Antibody Fv design against a Pseudomonadaceae antirepressor C-terminal domain protein

Target sequence: MNRTIREAAQVLGLRESALRAHLRRTKAVNNDGSLAAKHVGGGHLFMDARSRWVEQRKQYSHYAVLMVTEAGIAWLAAQLGVTVTITKHKDAAA

Starting Fv: VH: EVQLVESGAEVKKPGSSVKVSCKASGGTFSDYDITWVRQAPGQGLEWVGGFSPILGLTNYAQKFQGRVTITADESTSTAYMELTSLTSEDTAVYYCARGINYGEWAFGPWGQGTLVTVSS VL: DIQLTQSPSSLSASVGDRVTITCQASQDIDDYLNWYQQKPGKAPNLLIYDASNLQTGVPSRFRGSGSGTDFTFTISSLQPEDIATYYCQQSLYWRATFGQGTRLEIK

This is the structural model for those sequences.
């Protein structure tokens, strides 16, 4: 299961801003928030390319969302020294 | 220049507890990460645990889990480390240290150290 | 936990010598390795952070290099006041670990 930074922070027991600060300190992200080259294809983090139609401009706006894999959660948990219990999406509603 | 001043040396009996304080003076340690490191006589440095205000987390080395509590009082700029169920193997100098910057785990200012002696 | 192995465990050198100490990590820690100097009876003192950055106020004869798992600390011209024990420490993982230390003596 892939997660946004907000979702990853929740699983790790952190505020979103705290997780983003950690990613900057460890240079996992560049100053502009994009994924550092060292971590591209590493299986922990990835940029999910997306686009959105902007009616005001009559054109697509392209952007990317930083995502965390299941392996990425364990990797960050190890760095932060936290214990994580994985919750399945379907089971969260039950 | 920030200085970290620790509480005085203590002599304790096995089975008792100790609480060491670490006060920042000449500055603040709000939002800085605080760590505790000990050194047994003639031995190397051993991390005990730390507190990170930015992460909102406290973490302890596995061997101390369940025996150590790290707290802070921001109003007095004082951090505390309490270690319980002491044995002679806990005899060491206990240092506090502060990160060189917010969220950093390279440690700049260190306290002078608190000798804790555990003997019957 | 990350294991850090320093080499050598101790050494003696003459004033003016180039001194080299290594630190090897059990897994990749990028450049998150710090070097401390500890003189007898005193707290550790940070010399180098993030493998190669000299802390403010530290003499330029101290230098660090390396990344990944292999790191090197060098004193370009040993001075009498450099008698100390030197420790490496990783800072990628919050559960900090220290090398076992390298005791440096003057011949």
């Amino acid at each position: 299961m892939n997660r946004t930074i907000r979702e990853a922070a929740q699983v790790l027991g952190l505020r979103e801003s705290a997780l983003r600060a950690h990613l900057r300190r460890t240079k996992a992200v560049n100053n502009d928030g994009s994924l550092a080259a060292k971590h591209v294809g590493g299986g922990h983090l990835f940029m999910d390319a997306r686009s959105r139609w902007v009616e005001q401009r009559k054109q697509y706006s392209h952007y990317a969302v930083l995502m965390v894999t299941e392996a990425g959660i364990a990797w960050l948990a190890a760095q932060l020294g936290v214990t994580v219990t994985i919750t399945k999406h379907k089971d969260a509603a039950a | 220049e920030v200085q970290l001043v620790e509480s005085g040396a203590e002599v304790k009996k096995p089975g008792s507890s100790v609480k060491v304080s670490c006060k920042a003076s000449g500055g603040t340690f709000s939002d800085y990460d605080i760590t505790w490191v000990r050194q047994a006589p003639g031995q190397g440095l051993e991390w005990v645990g730390g507190f990170s205000p930015i992460l909102g987390l406290t973490n302890y080395a596995q061997k101390f889990q369940g025996r150590v509590t790290i707290t802070a009082d921001e109003s007095t700029s004082t951090a505390y480390m309490e270690l319980t169920s002491l044995t002679s193997e806990d005899t060491a100098v206990y240092y506090c240290a502060r990160g060189i910057n917010y969220g950093e785990w390279a440690f700049g200012p260190w306290g002078q150290g608190t000798l804790v002696t555990v003997s019957s | 936990d990350i294991q850090l192995t320093q080499s050598p465990s101790s050494l003696s050198a003459s004033v003016g010598d180039r001194v080299t100490i290594t630190c090897q990590a059990s897994q990749d820690i990028d450049d998150y390795l710090n070097w401390y100097q500890q003189k007898p009876g005193k707290a550790p003192n940070l010399l180098i952070y993030d493998a190669s950055n000299l802390q403010t106020g530290v003499p330029s004869r101290f230098r660090g290099s390396g990344s990944g798992t292999d790191f090197t600390f060098t004193i370009s011209s040993l001075q009498p006041e450099d008698i100390a024990t030197y420790y490496c420490q990783q800072s990628l993982y919050w559960r900090a670990t220290f090398g076992q230390g390298t005791r440096l003596e003057i011949k």

The target is an antirepressor C-terminal domain-containing protein from Pseudomonadaceae, and the sequence may be just one domain of it. The site combines helical residues, including His22, Arg25, Thr26, Lys38, Ala78, Gln79 and Leu80, with loop residues such as Leu14, Lys27, Gly81 and Val82. It offers both positive charge and hydrophobic surface. Numbering is sequential along each chain. Binder residues always carry VH or VL, and residues with no chain label belong to the target.

In the starting design, CDR-H2 lies against Leu14 and residues 80 to 82, and CDR-H3 meets His22 and Arg25. CDR-L1 sets three aspartates against Lys27 and Lys38, while CDR-L3 reaches from Arg25 and Thr26 to residues 78 to 80. All structures and binding effects here are computed, not measured, and may be mistaken. Each variant is made from and compared with the reference, the best design up to that point.

When VL L92Q is put into the binder, predicted affinity for the target falls sharply. VL Leu92, in CDR-L3, packs against Thr26 in the starting design. Glutamine replaces that hydrophobic side chain with a polar one, and the complex can no longer be modelled with confidence. Losing the Thr26 packing may matter in this setting, but there are no reliable new contacts to confirm it.

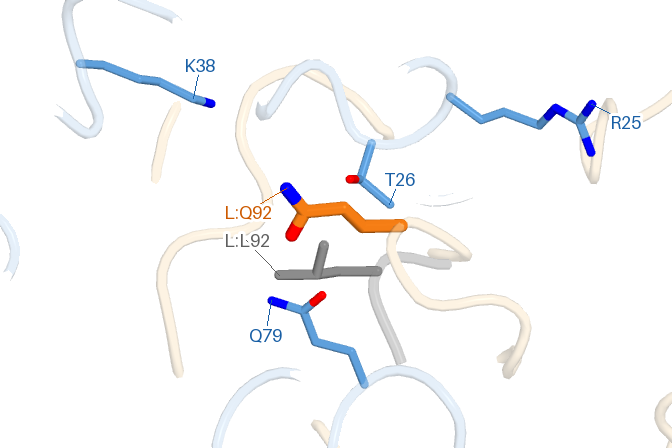
VL L92Q, with the old side chain in gray, the new one in orange, and target residues Arg25, Thr26, Lys38 and Gln79 in blue. Only one of the repeated predictions is pictured each time, with dashes for its possible hydrogen bonds; a bond that most other predictions lack is treated as absent in the text.

With VH P53S, the complex is predicted to stay about as strong as before. VH Pro53, in CDR-H2, has no consistent contact with the target, and serine only grazes Arg15. Elsewhere, VL Leu92 picks up packing against Gln79. The position seems too peripheral for this swap to matter, and the mutation is not kept.

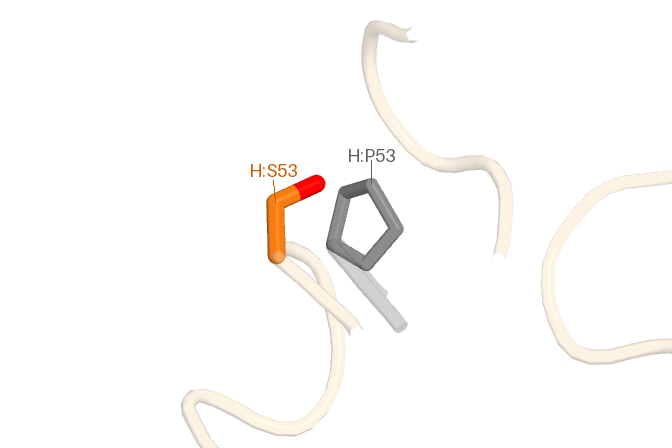
Close-up of VH P53S, with no target residue near enough to be drawn.

As for VL Y93F, the variant is expected to bind much like the reference. VL Tyr93, in CDR-L3, rests on Ala78 and Gln79, whereas phenylalanine rests on Thr26 and Gln79. VL Asp30 gains a salt bridge to Lys27, and VL Ser91 and VL Trp94 gain hydrogen bonds to Arg25 and His22, but VH Asn59 loses its hold on Leu80 and Gly81. These shifts appear to cancel, and the tyrosine hydroxyl looks dispensable. The reference is unchanged.

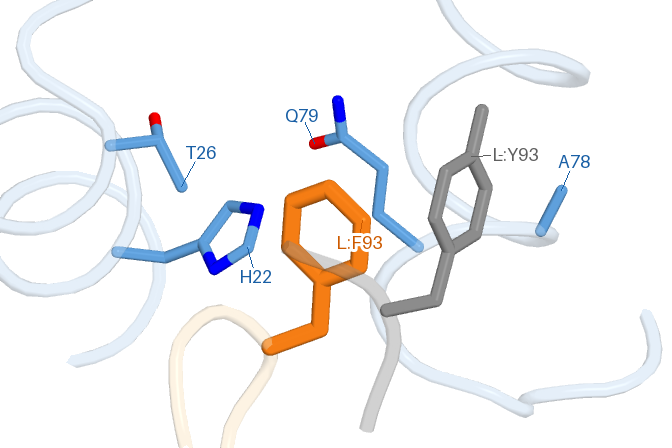
VL Y93F with target residues His22, Thr26, Ala78 and Gln79.

The predicted effect of VH L57T on binding is unfavorable. VH Leu57, in CDR-H2, covers the hydrophobic pair Leu14 and Val82. Threonine is shorter and more polar, and it makes no lasting contact. VH Asn59 also loses its hydrogen bond to the Leu80 backbone, and new packing of VL Leu92 on Gln79 does not make up for it. This patch probably needs a nonpolar side chain with enough reach, so leucine stays.

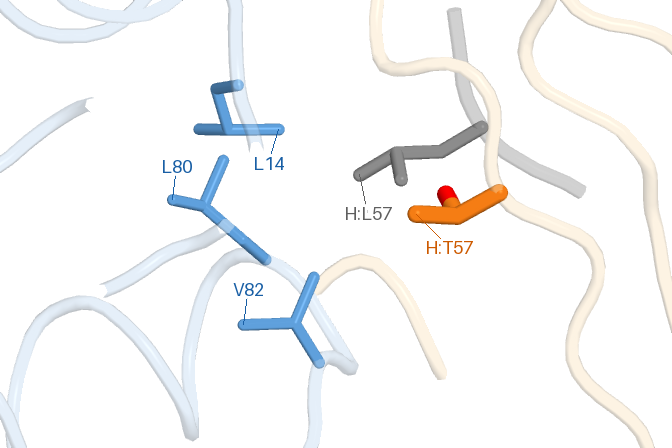
VH L57T with target residues Leu14, Leu80 and Val82.

For the variant combining VH E104M and VL Y93H/R95K, computed binding is stronger than that of the reference. In CDR-H3, VH Glu104 packs against Arg25 without forming a salt bridge, and the methionine settles on Thr26 instead. VL His93 keeps the tyrosine's contacts with Ala78 and Gln79. VL Arg95 only brushes Gly81, and the lysine has no regular contact.

The surroundings rearrange too. VH Asp33 now forms a salt bridge with Arg25, VH Trp105 moves from Arg25 to Gln79, and VL Asp31 takes over the Lys38 salt bridge from VL Asp30. VH Leu57 lets go of Val82. Removing the glutamate may free Arg25 for a better-placed acid, but none of the three mutations is tested alone, so the credit is shared. All three carry forward into the new reference.

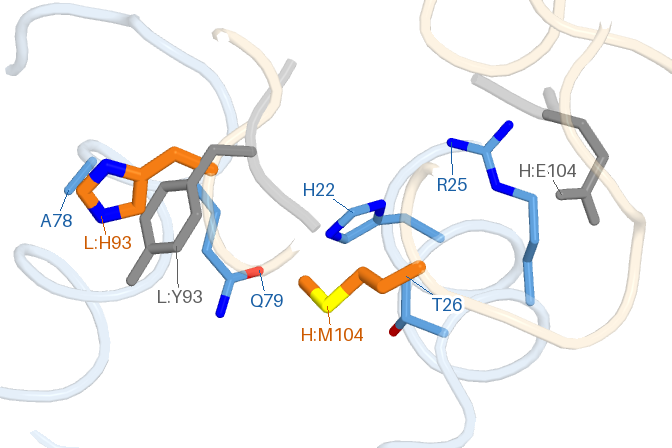
VL Y93H and VH E104M with target residues His22, Arg25, Thr26, Ala78 and Gln79.

Putting VL L92T into this binder makes predicted affinity drop steeply. In the current reference, VL Leu92 packs against Gln79. With threonine, no dependable binding arrangement emerges. A short side chain branched close to the backbone may be unable to reach the helix carrying Gln79, and the mutation is discarded.

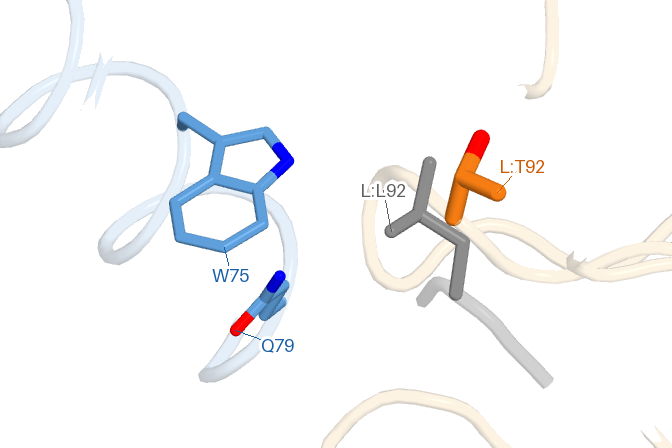
VL L92T with target residues Trp75 and Gln79.

Owing to VL L92Q, now made on the updated reference, the modelled complex strengthens. Where leucine simply packs against Gln79, glutamine hydrogen-bonds to it and packs on Trp75. Its length and terminal amide plausibly suit a spot with an aromatic ring beside a polar partner. The same mutation is strongly unfavorable in the starting design, where VL Leu92 lies on Thr26, so its value evidently depends on the surrounding residues. This variant becomes the reference.

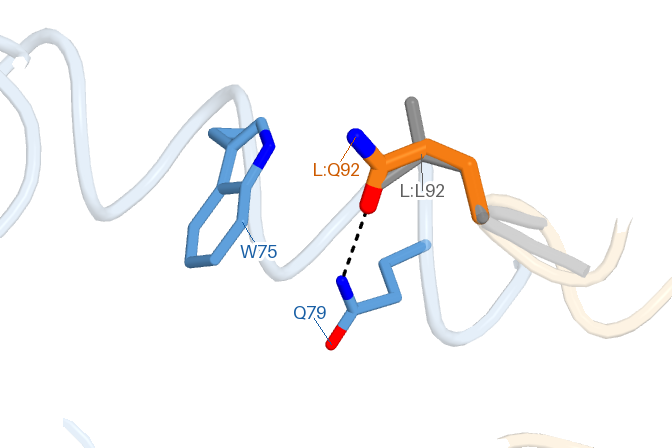
VL L92Q with target residues Trp75 and Gln79.

As for VH M104Y together with VL H93F/W94I, the variant is predicted to bind far more loosely. VH Met104 touches both His22 and Thr26 in the reference, while tyrosine packs on and hydrogen-bonds to His22 but gives up Thr26. VL Phe93 keeps the contacts with Ala78 and Gln79. VL Ile94 keeps the backbone hydrogen bond to Gln79 and adds packing on Gln79 and Leu80. Further off, VH Trp105 leaves Leu80, VL Asp31 stops packing on Lys38, and VL Gln92 leaves Trp75. A rigid ring in place of the flexible methionine may displace its neighbors, though this variant cannot separate the three mutations. None is kept.

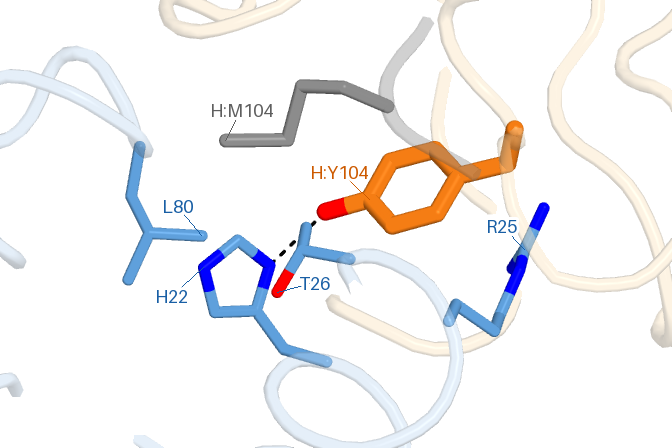
VH M104Y with target residues His22, Arg25, Thr26 and Leu80, the old binder laid onto the new pose.

The computed effect of VH G103D on binding is strongly unfavorable. VH Gly103, in CDR-H3, makes a backbone-to-backbone hydrogen bond with Arg25. An acid near an arginine might seem attractive, but the aspartate finds no stable partner and that bond disappears. VL Tyr32 also loses packing on Thr26 and Lys38, and VL Asp31 loses packing on Lys38. Glycine probably permits a close approach or a loop shape that aspartate cannot match, and it stays.

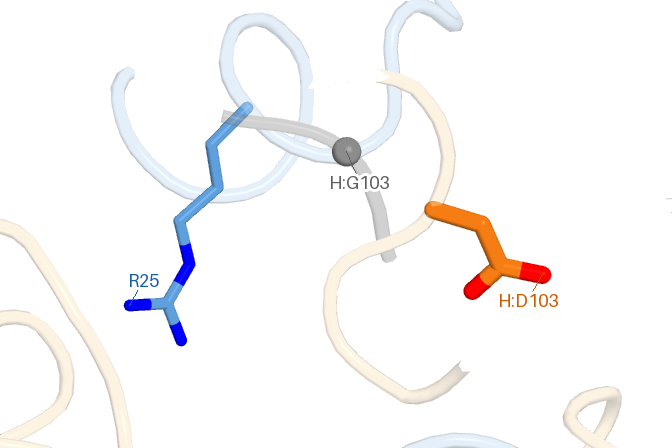
VH G103D with target residue Arg25.

In the VL D30V variant, predicted binding is stronger than that of the reference. VL Asp30, in CDR-L1, no longer has a salt bridge in this background and only skims His39 and Trp75. Valine packs against Lys38 and His39. The likely benefit is that an unpaired charge gives way to a small hydrophobic group, which can lie along the aliphatic part of the lysine. The gain comes even though VH Met104 leaves His22 and VL Gln92 loses a hydrogen bond to Gln79. The variant is the new reference.

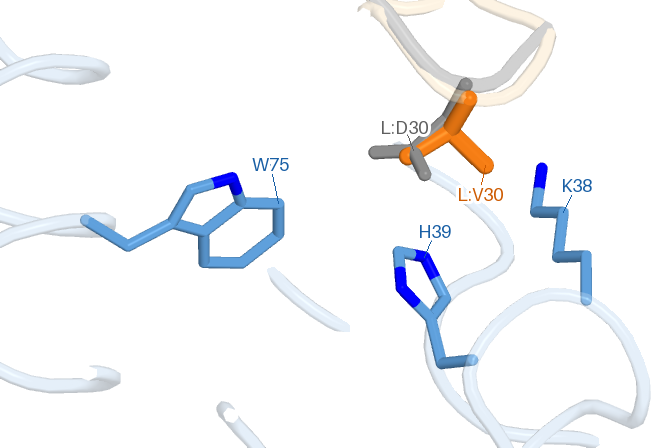
VL D30V with target residues Lys38, His39 and Trp75.

When VH Y102V goes into the binder, predicted affinity holds. VH Tyr102, in CDR-H3, makes only glancing contact with Arg25 and Lys27, and valine does the same. The ring apparently contributes little to the interface, and the reference stays as it is.

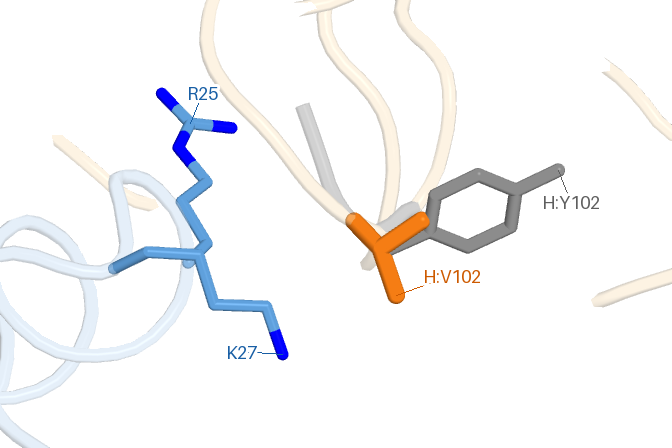
VH Y102V with target residues Arg25 and Lys27.

Owing to VL Y32W, the complex is expected to weaken greatly. VL Tyr32, in CDR-L1, packs on Thr26 and His39 and hydrogen-bonds to both the Thr26 backbone and His39, tying two parts of the site together. With tryptophan, the Fv cannot be placed reliably on the target. The larger ring lacks the hydroxyl and may not fit the space, so it is not adopted.

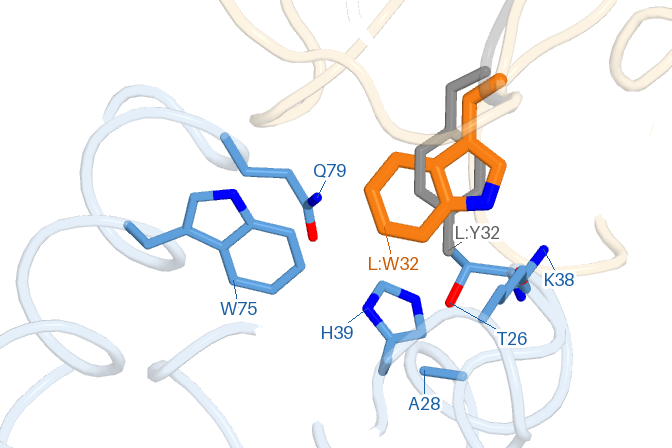
VL Y32W with target residues Thr26, Ala28, Lys38, His39, Trp75 and Gln79, the variant laid onto the earlier design's pose.

As for VL Y32H, the variant is modelled as binding much more loosely. Histidine preserves the packing and backbone hydrogen bond at Thr26 but loses both interactions with His39. VL Asp31 gains a salt bridge to Lys27, while VH Asp33 and VH Ile54 part from Arg25 and VH Leu55 parts from His22. The shorter ring seems unable to span Thr26 and His39, and the disturbance reaches the other chain. Tyrosine is retained.

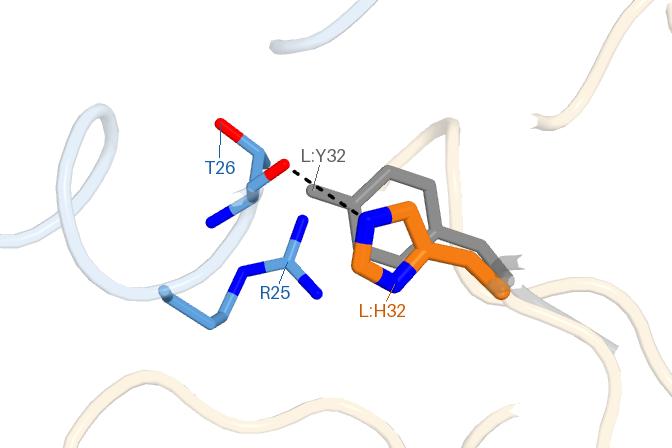
VL Y32H with target residues Arg25 and Thr26, the old binder laid onto the new pose.

The predicted effect of VL Y32K on binding is strongly unfavorable. No trustworthy model of the complex results, so nothing can be seen to replace the tyrosine's contacts with Thr26 and His39. Lysine has length but no ring, and it brings positive charge close to Lys27 and Lys38. Taken together, the three replacements suggest that tyrosine's size, flat ring and hydroxyl suit this spot as a set. The reference stands.

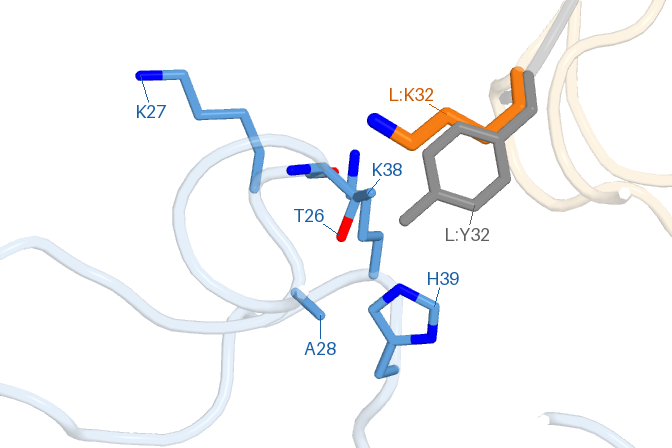
VL Y32K with target residues Thr26, Lys27, Ala28, Lys38 and His39, the variant laid onto the earlier design's pose.

For the VL W94I variant, computed binding is on par with that of the reference. VL Trp94, in CDR-L3, holds Gln79 through a backbone-to-backbone hydrogen bond, which isoleucine keeps while adding packing on Leu80. VH Leu57 regains Val82 and VL Gln92 regains a hydrogen bond to Gln79, but VH Asn59 loses its bond to the Leu80 backbone. The main chain seems to matter more here than the indole. The result also makes this mutation a less likely cause of the loss seen with VH M104Y and VL H93F/W94I, although the background differs. It is not carried forward.

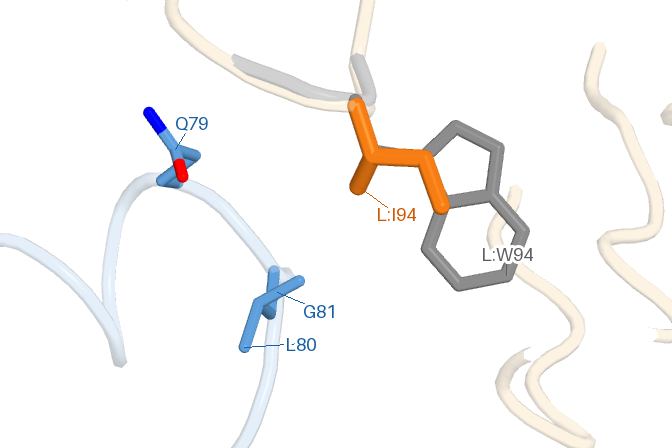
VL W94I with target residues Gln79, Leu80 and Gly81.

When VH L57V/N101L and VL Y32H are put in together, predicted affinity falls sharply. In the reference, VH Leu57 packs on Leu14, VH Asn101 in CDR-H3 lightly touches Arg25, and VL Tyr32 bridges Thr26 and His39. The variant's placement is too uncertain to assign new contacts. VL Y32H is very damaging alone and could account for the result, so little can be concluded about the two VH mutations. None is kept.

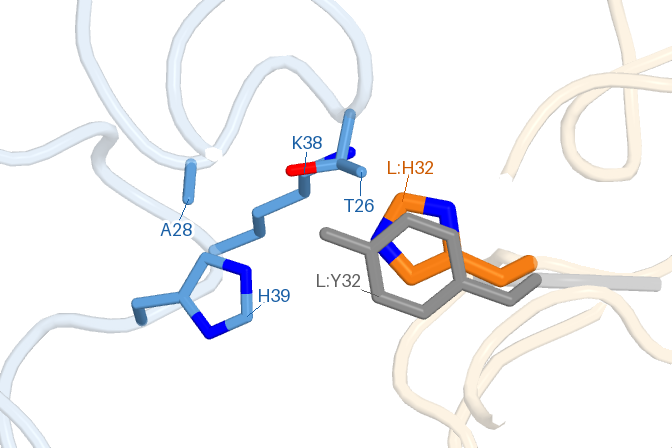
VL Y32H with target residues Thr26, Ala28, Lys38 and His39, the variant laid onto the earlier design's pose.

The best design overall carries VH E104M and VL D30V/L92Q/Y93H/R95K. It is predicted to bind far better than the starting Fv, and its interface is modelled with confidence.

Final Fv: VH: EVQLVESGAEVKKPGSSVKVSCKASGGTFSDYDITWVRQAPGQGLEWVGGFSPILGLTNYAQKFQGRVTITADESTSTAYMELTSLTSEDTAVYYCARGINYGMWAFGPWGQGTLVTVSS VL: DIQLTQSPSSLSASVGDRVTITCQASQDIVDYLNWYQQKPGKAPNLLIYDASNLQTGVPSRFRGSGSGTDFTFTISSLQPEDIATYYCQQSQHWKATFGQGTRLEIK

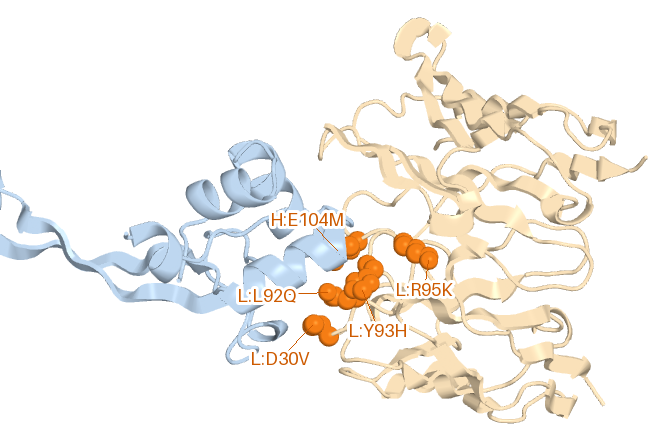
The whole final complex, with the target in pale blue, the binder in pale orange, and side chains that differ from the start as orange spheres.

On the VL side, the predictions favor tyrosine at VL 32 to bridge Thr26 and His39, a small hydrophobic residue at VL 30 against Lys38 and His39, and an acid at VL 31 to pair with Lys38. Glutamine at VL 92 reaches Trp75 and Gln79, but it helps only in the background containing VH E104M and VL Y93H/R95K. A ring at VL 93 lies on Ala78 and Gln79, and the backbone of VL 94 bonds to Gln79 with either tryptophan or isoleucine.

On the VH side, the favored design pairs VH Asp33 with Arg25, packs VH Ile54 against the same arginine, and bonds VH Asn59 to the Leu80 backbone. Hydrophobic side chains at VH 55, 57, 104 and 105 cover Leu14, His22, Thr26, Gln79 and Leu80, though only some of these positions are probed by mutation. VH 53 and VH 102 tolerate the changes tried. The predictions argue against tryptophan, histidine or lysine at VL 32, threonine at VL 92 or VH 57, and aspartate in place of VH Gly103. Although the site is basic, they favor acids only where a salt bridge can form, with close packing elsewhere.